Side-chain recognition between a minibinder and TPRKB

The target was the molluscan EKC/KEOPS complex subunit TPRKB: MAAKTINNEIYPDSTITLALFRDVDNTKEIRQCVMDGQFEAAILKSSMIVDPFQVVIAANKAVHQSRVTKTMTKNVHTEILYNLSPTKNISDSFRKFGAGDNDTSVFIAIIDDADHKTFNIVKKTVNGKLVDVNEVSELTDLVAVKKIYKLTDEEMKRSPLDSIVTRIAAKDIMTV

The starting design was a helical binder of 65 residues: MKKTLLQIIREVVAEGAKNGLSYEEQKELFLREVRRNMGPEVVREADDAFPYLYEAEKQRLKRKQ

The site comprised a helical face of the target (F53 to H64 and R158 to A170), an adjoining strand and loop (K4 to I10), and the loop around I173. The binder approached it with its N-terminal region and third helix. All structures and binding effects described here, however plausible, were computed rather than measured.

The first step combined E41A and Y52K. Binder E41 grazed target I173, while Y52 lay against target I57, N60, K61 and A169. In this binder, the edits sharply reduced predicted binding. No reliable pose emerged; lysine may have been poorly suited to a partly nonpolar patch beside target K61.

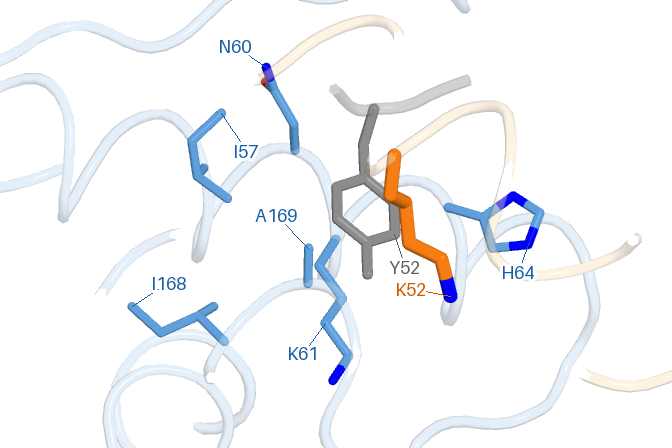
Y52K near target I57, N60, K61 and A169, with the old side chain gray, the new one orange and target residues blue. Throughout, dashed lines are the polar contacts of just the one model drawn; some don't hold up in repeat predictions, and the text doesn't count them.

Next came L5H and P51T. Binder L5 brushed target T166 and A169, and P51 rested on target H64. The predicted interaction suffered badly. Again the binder could not be placed confidently, so the cost of either polar replacement remained unclear.

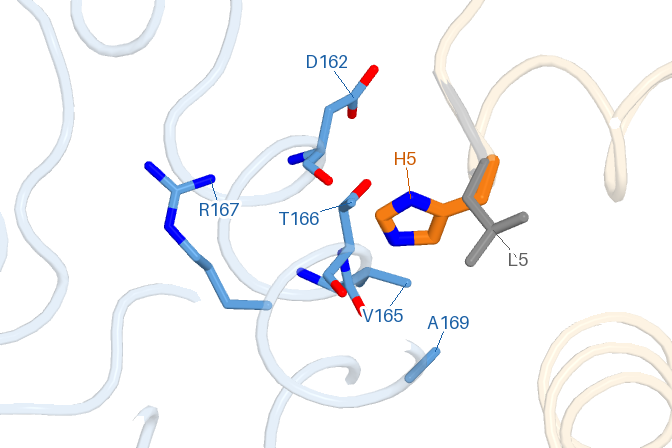
L5H, laid onto the earlier pose, near target V165, T166 and A169.

K3R and R60F altered a binder lysine that skimmed target R158 and an arginine lying on target F53. The variant was predicted to bind far less avidly than the working design. Binder F60 still met target F53, R3 made no stable contact, and R63 moved from target I6 to K4. These small differences did not explain the loss.

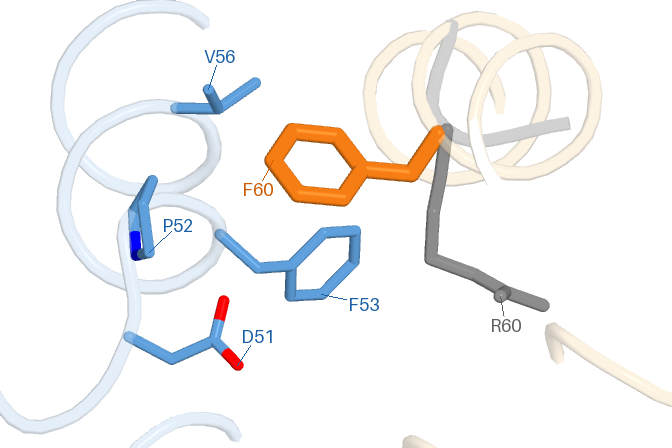
R60F beside target F53 and V56.

A46M, Y52A and E55S followed. Binder A46 had no lasting contact, Y52 covered the patch around target I57, and E55 lay along target N8, E9 and N60, hydrogen-bonding to the loop's backbone. The modeled complex suggested tighter binding, and this became the working design. Binder M46 reached target A169 and A170, A52 formed a backbone hydrogen bond to target N60, and S55 hydrogen-bonded to target N8 and the E9 backbone. Added nonpolar contact and less negative charge beside target E9 may both have helped.

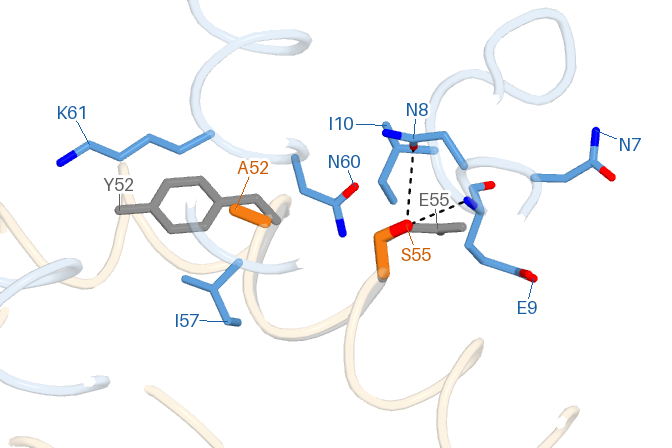
E55S and Y52A among target N8, E9, I10, N60 and K61.

The next step made L6K and A52H. Binder L6 sat against target F53, L161 and D162, and A52 against target N60 and K61. Predicted binding dropped steeply. The pose shifted: binder K6 moved to target S163 and T166, H52 met target K61, H64 and A169, and binder K2 and T4 lost their hydrogen bonds. Charging a hydrophobic anchor was a plausible cause.

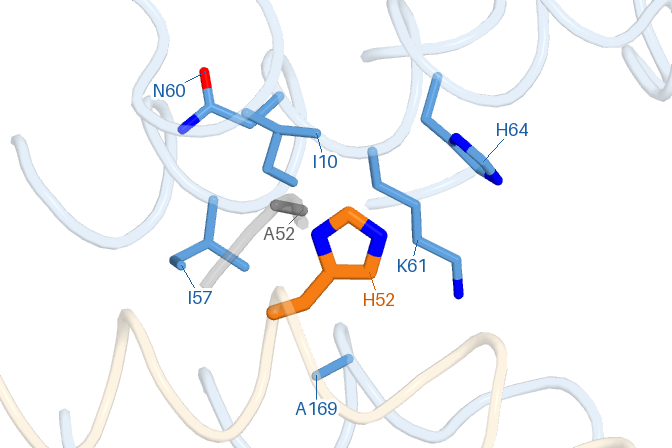
A52H near target K61, H64 and A169.

Q59Y came with K62T. Binder Q59 touched target I6 and hydrogen-bonded to the N7 backbone, whereas K62 then had no steady partner. Carrying both, the binder formed a much weaker modeled interaction than the working design. Binder Y59 kept the contact with target I6 but lost the hydrogen bond, suggesting that the amide mattered; T62 remained unengaged.

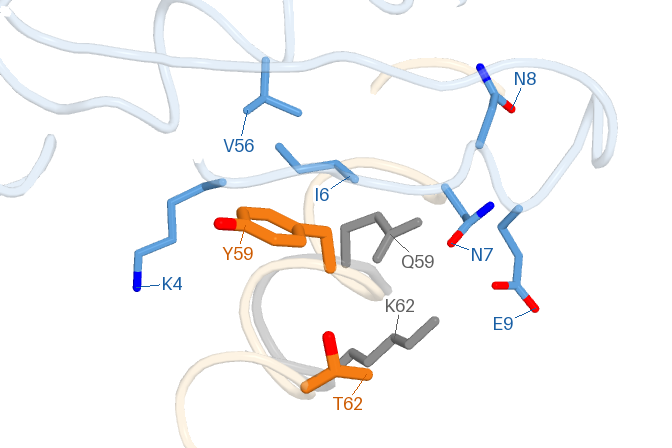
Q59Y and K62T near target I6, N7 and E9.

K3S, Y23F and L53F changed binder residues that lay, respectively, barely against target R158, on I10 and on I57. Together they greatly reduced predicted binding. Binder S3 made no stable contact, F23 stayed on target I10, and F53 spread across target I57, V165 and A169. Contacts elsewhere rearranged, so the larger ring may have disturbed the fit.

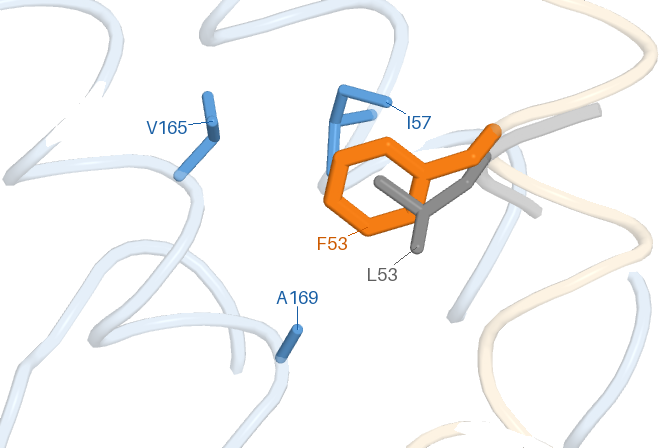
L53F against target I57, V165 and A169.

Q7F and E45Y replaced a binder glutamine hydrogen-bonded to target R158 and a glutamate resting on target I173. The predicted interaction suffered. Binder F7 found no partner, and although Y45 stayed on target I173, neighboring M46 left target A169 and A170, perhaps displaced by the added bulk.

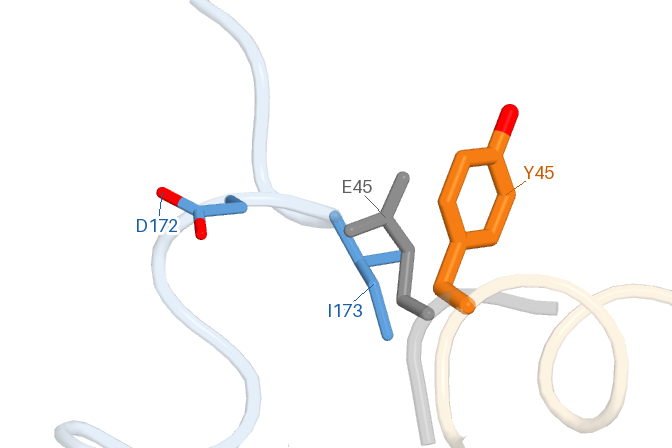
E45Y beside target D172 and I173.

E45Q, L53W and Q65A came next. Binder E45 touched target I173, L53 touched target I57, and Q65 had no regular contact. The variant was expected to bind much less avidly than the working design. Binder Q45 added target A170 and W53 added target V165 and A169, but M46 lost target A170 and Q7 its hydrogen bond. As with phenylalanine, a large ring at 53 may have pushed the helix out of place.

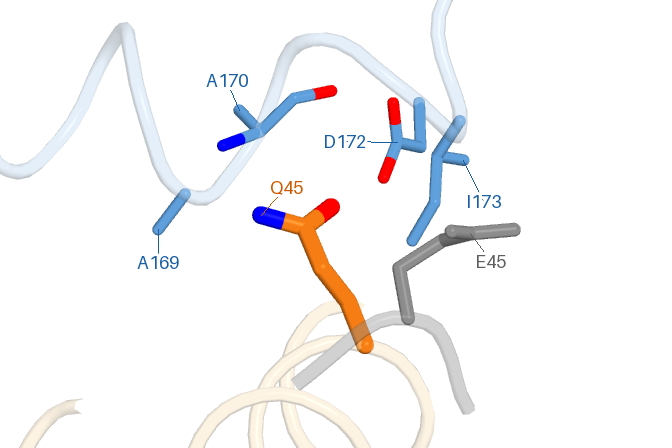
E45Q near target A170, D172 and I173.

A56K was paired with R63F. Binder A56 nestled among target F53, V56 and I57, and R63 lay on target I6. Modeling suggested that the pair loosened binding severely. No dependable pose resulted, probably because a long, charged side chain could not occupy the methyl group's hydrophobic niche.

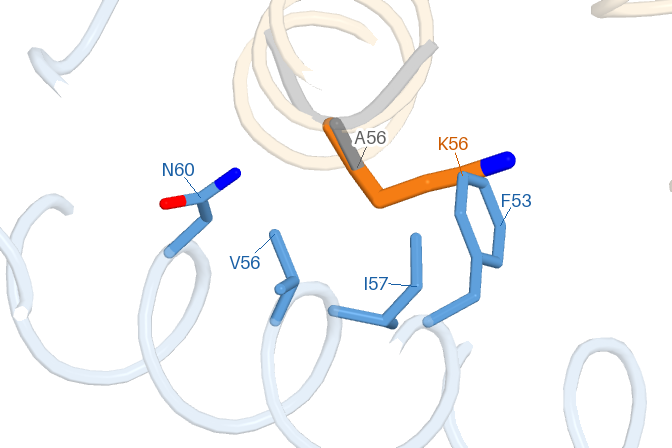
A56K, laid onto the earlier pose, among target F53, V56 and I57.

Q7E and A52F revisited the binder residues hydrogen-bonded to target R158 and N60, respectively. Predicted binding stayed about level, and the working design was retained. Binder E7 formed a salt bridge with target R158 but approached the like-charged D162. Binder F52 covered target I57, N60, K61 and A169, while L53 lost target I57. Gains and losses may have canceled.

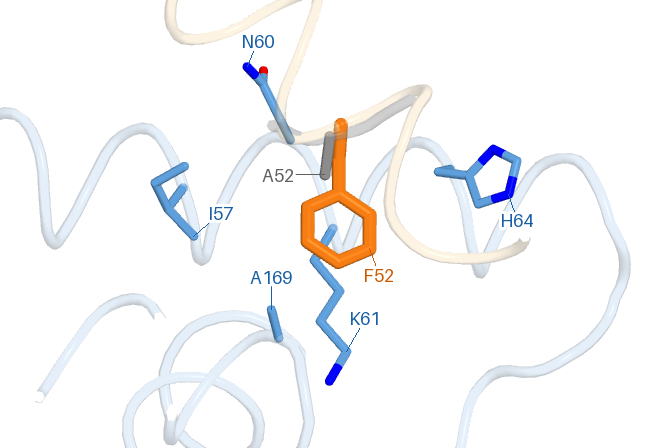
A52F against target I57, N60, K61 and A169.

T4G and D48R followed. Binder T4 touched target R158 and hydrogen-bonded to D162, while D48 just reached target H64. The modeled interaction was stronger than that of the working design, and both edits were kept. Binder R48 formed a salt bridge with target D172. Binder G4 scarcely met the target, and K2 and Q7 lost their hydrogen bonds to target R158, but L5 settled onto target V165 and T166 and bonded to D162 through its backbone. A more flexible loop, the new charge pair or both may have been responsible.

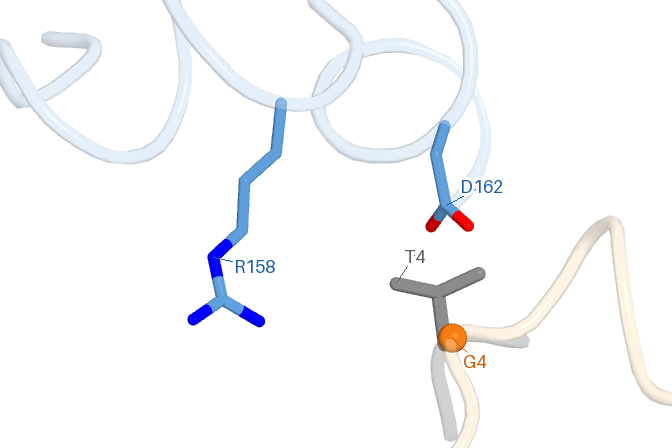
T4G near target R158 and D162.

Y23W and Y54R changed two binder tyrosines lying on target I10, with Y54 also touching target E9. The edits cut predicted binding sharply. Neither new side chain held a steady contact, and although binder K58 gained a salt bridge with target E9, uncovering target I10 probably cost more.

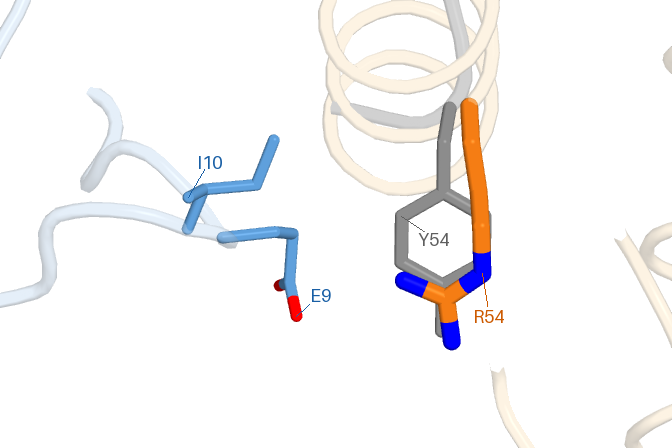
Y54R near target E9 and I10.

S55E came with Q59F. Binder S55 hydrogen-bonded to target N8 and the I10 backbone, and Q59 to target N60 and the N7 backbone. The predicted interaction suffered greatly. Binder E55 regained its backbone hydrogen bonds along the target loop, while F59 met target I6, L18 and V56 but made none. As with tyrosine, nonpolar contact apparently did not replace the amide, though the restored charge may also have contributed.

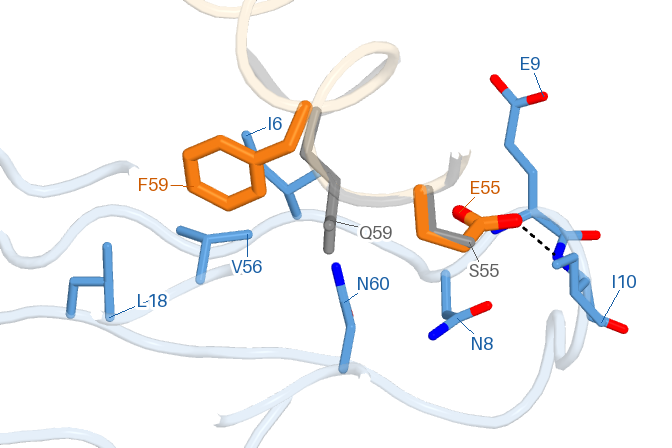
Q59F and S55E near target I6, N8, E9, V56 and N60.

Y23F and E45Y were then combined. Binder Y23 lay on target I10, and E45 on target A170, I173 and the like-charged D172. The variant was predicted to bind far less avidly than the working design. Binder F23 kept its contact, and Y45 lay on target I173 and M174. Both edits had appeared in earlier setbacks, but the contacts offered no clear cause.

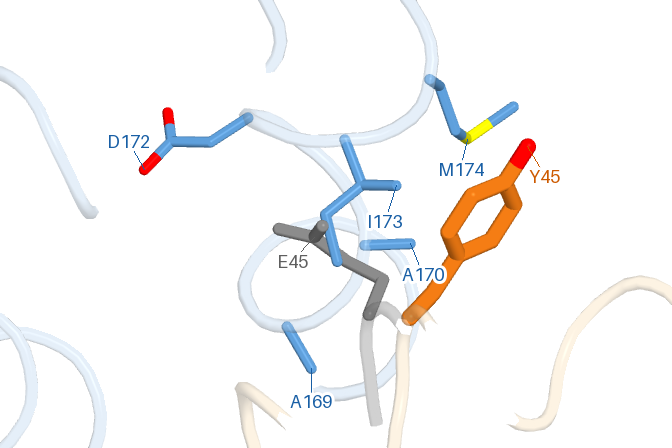
E45Y near target D172, I173 and M174.

E45A and Y54F altered the same binder glutamate and the tyrosine on target E9 and I10. The modeled complex suggested tighter binding, and this became the working design. Binder A45 touched only target I173, F54 preserved the ring's contacts, and K2 recovered its backbone hydrogen bond to target R158. Removing a negative charge near target D172 without adding bulk may have helped, though neither edit was tested alone.

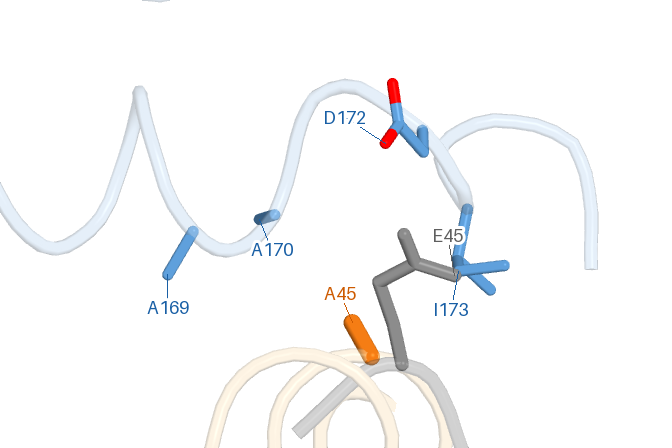
E45A near target A170, D172 and I173.

L5P, P51I and A56F followed. Binder L5 lay on target V165 and T166 with its backbone bonded to D162, P51 touched target H64, and A56 filled the niche at target F53, V56 and I57. Predicted binding dropped heavily. No credible pose remained; proline lacks the backbone hydrogen needed for that bond, and phenylalanine, like lysine, was probably too large at 56.

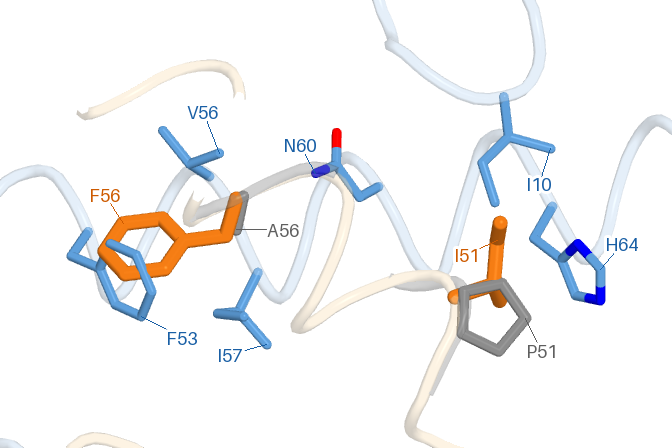
A56F and P51I, laid onto the earlier pose, near target F53, V56, I57 and H64.

The best design carried T4G, E45A, A46M, D48R, Y52A, Y54F and E55S, and was predicted, with a confident interface, to bind far better than the start: MKKGLLQIIREVVAEGAKNGLSYEEQKELFLREVRRNMGPEVVRAMDRAFPALFSAEKQRLKRKQ

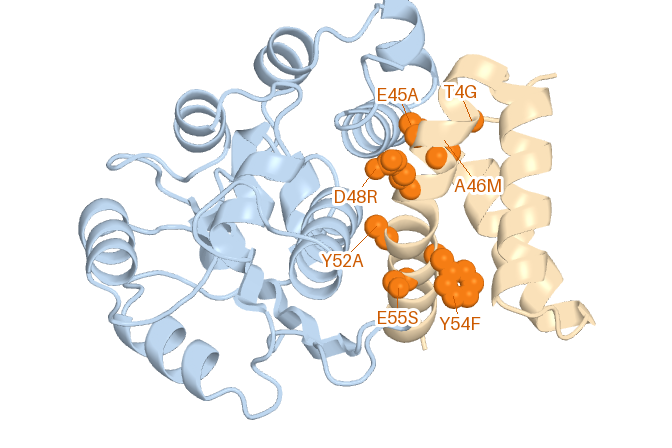
The final complex, with the target pale blue, the binder pale orange and side chains that differ from the start shown as orange spheres.

Because edits always came in groups, preferences at single positions remained inferences. The predictions favored nonpolar side chains of modest size on the target's helical face: binder L5 on target V165 and T166, L6 on F53 and L161, M46 on A169 and A170, L53 on I57, and a small A56 among F53, V56 and I57. Binder position 52 appeared to accept alanine or a neutral benzene ring. Along the target's strand and loop, they favored binder Y23 and F54 over target I10, with S55 and Q59 hydrogen-bonding to target N8 and N60. The binder's N-terminal backbone bonded to target R158 and D162, with glycine at 4. Near target D172, alanine at binder 45 and arginine at 48 fared well, although the R48 salt bridge was not evident in the final model.

The predictions disfavored lysine at binder 6 or 52, bulk at 56, aromatic rings at 45, 53 or 59, and replacement of L5 or P51 by the residues tried. They favored a close fit with hydrogen bonds preserved over simply covering more of the target.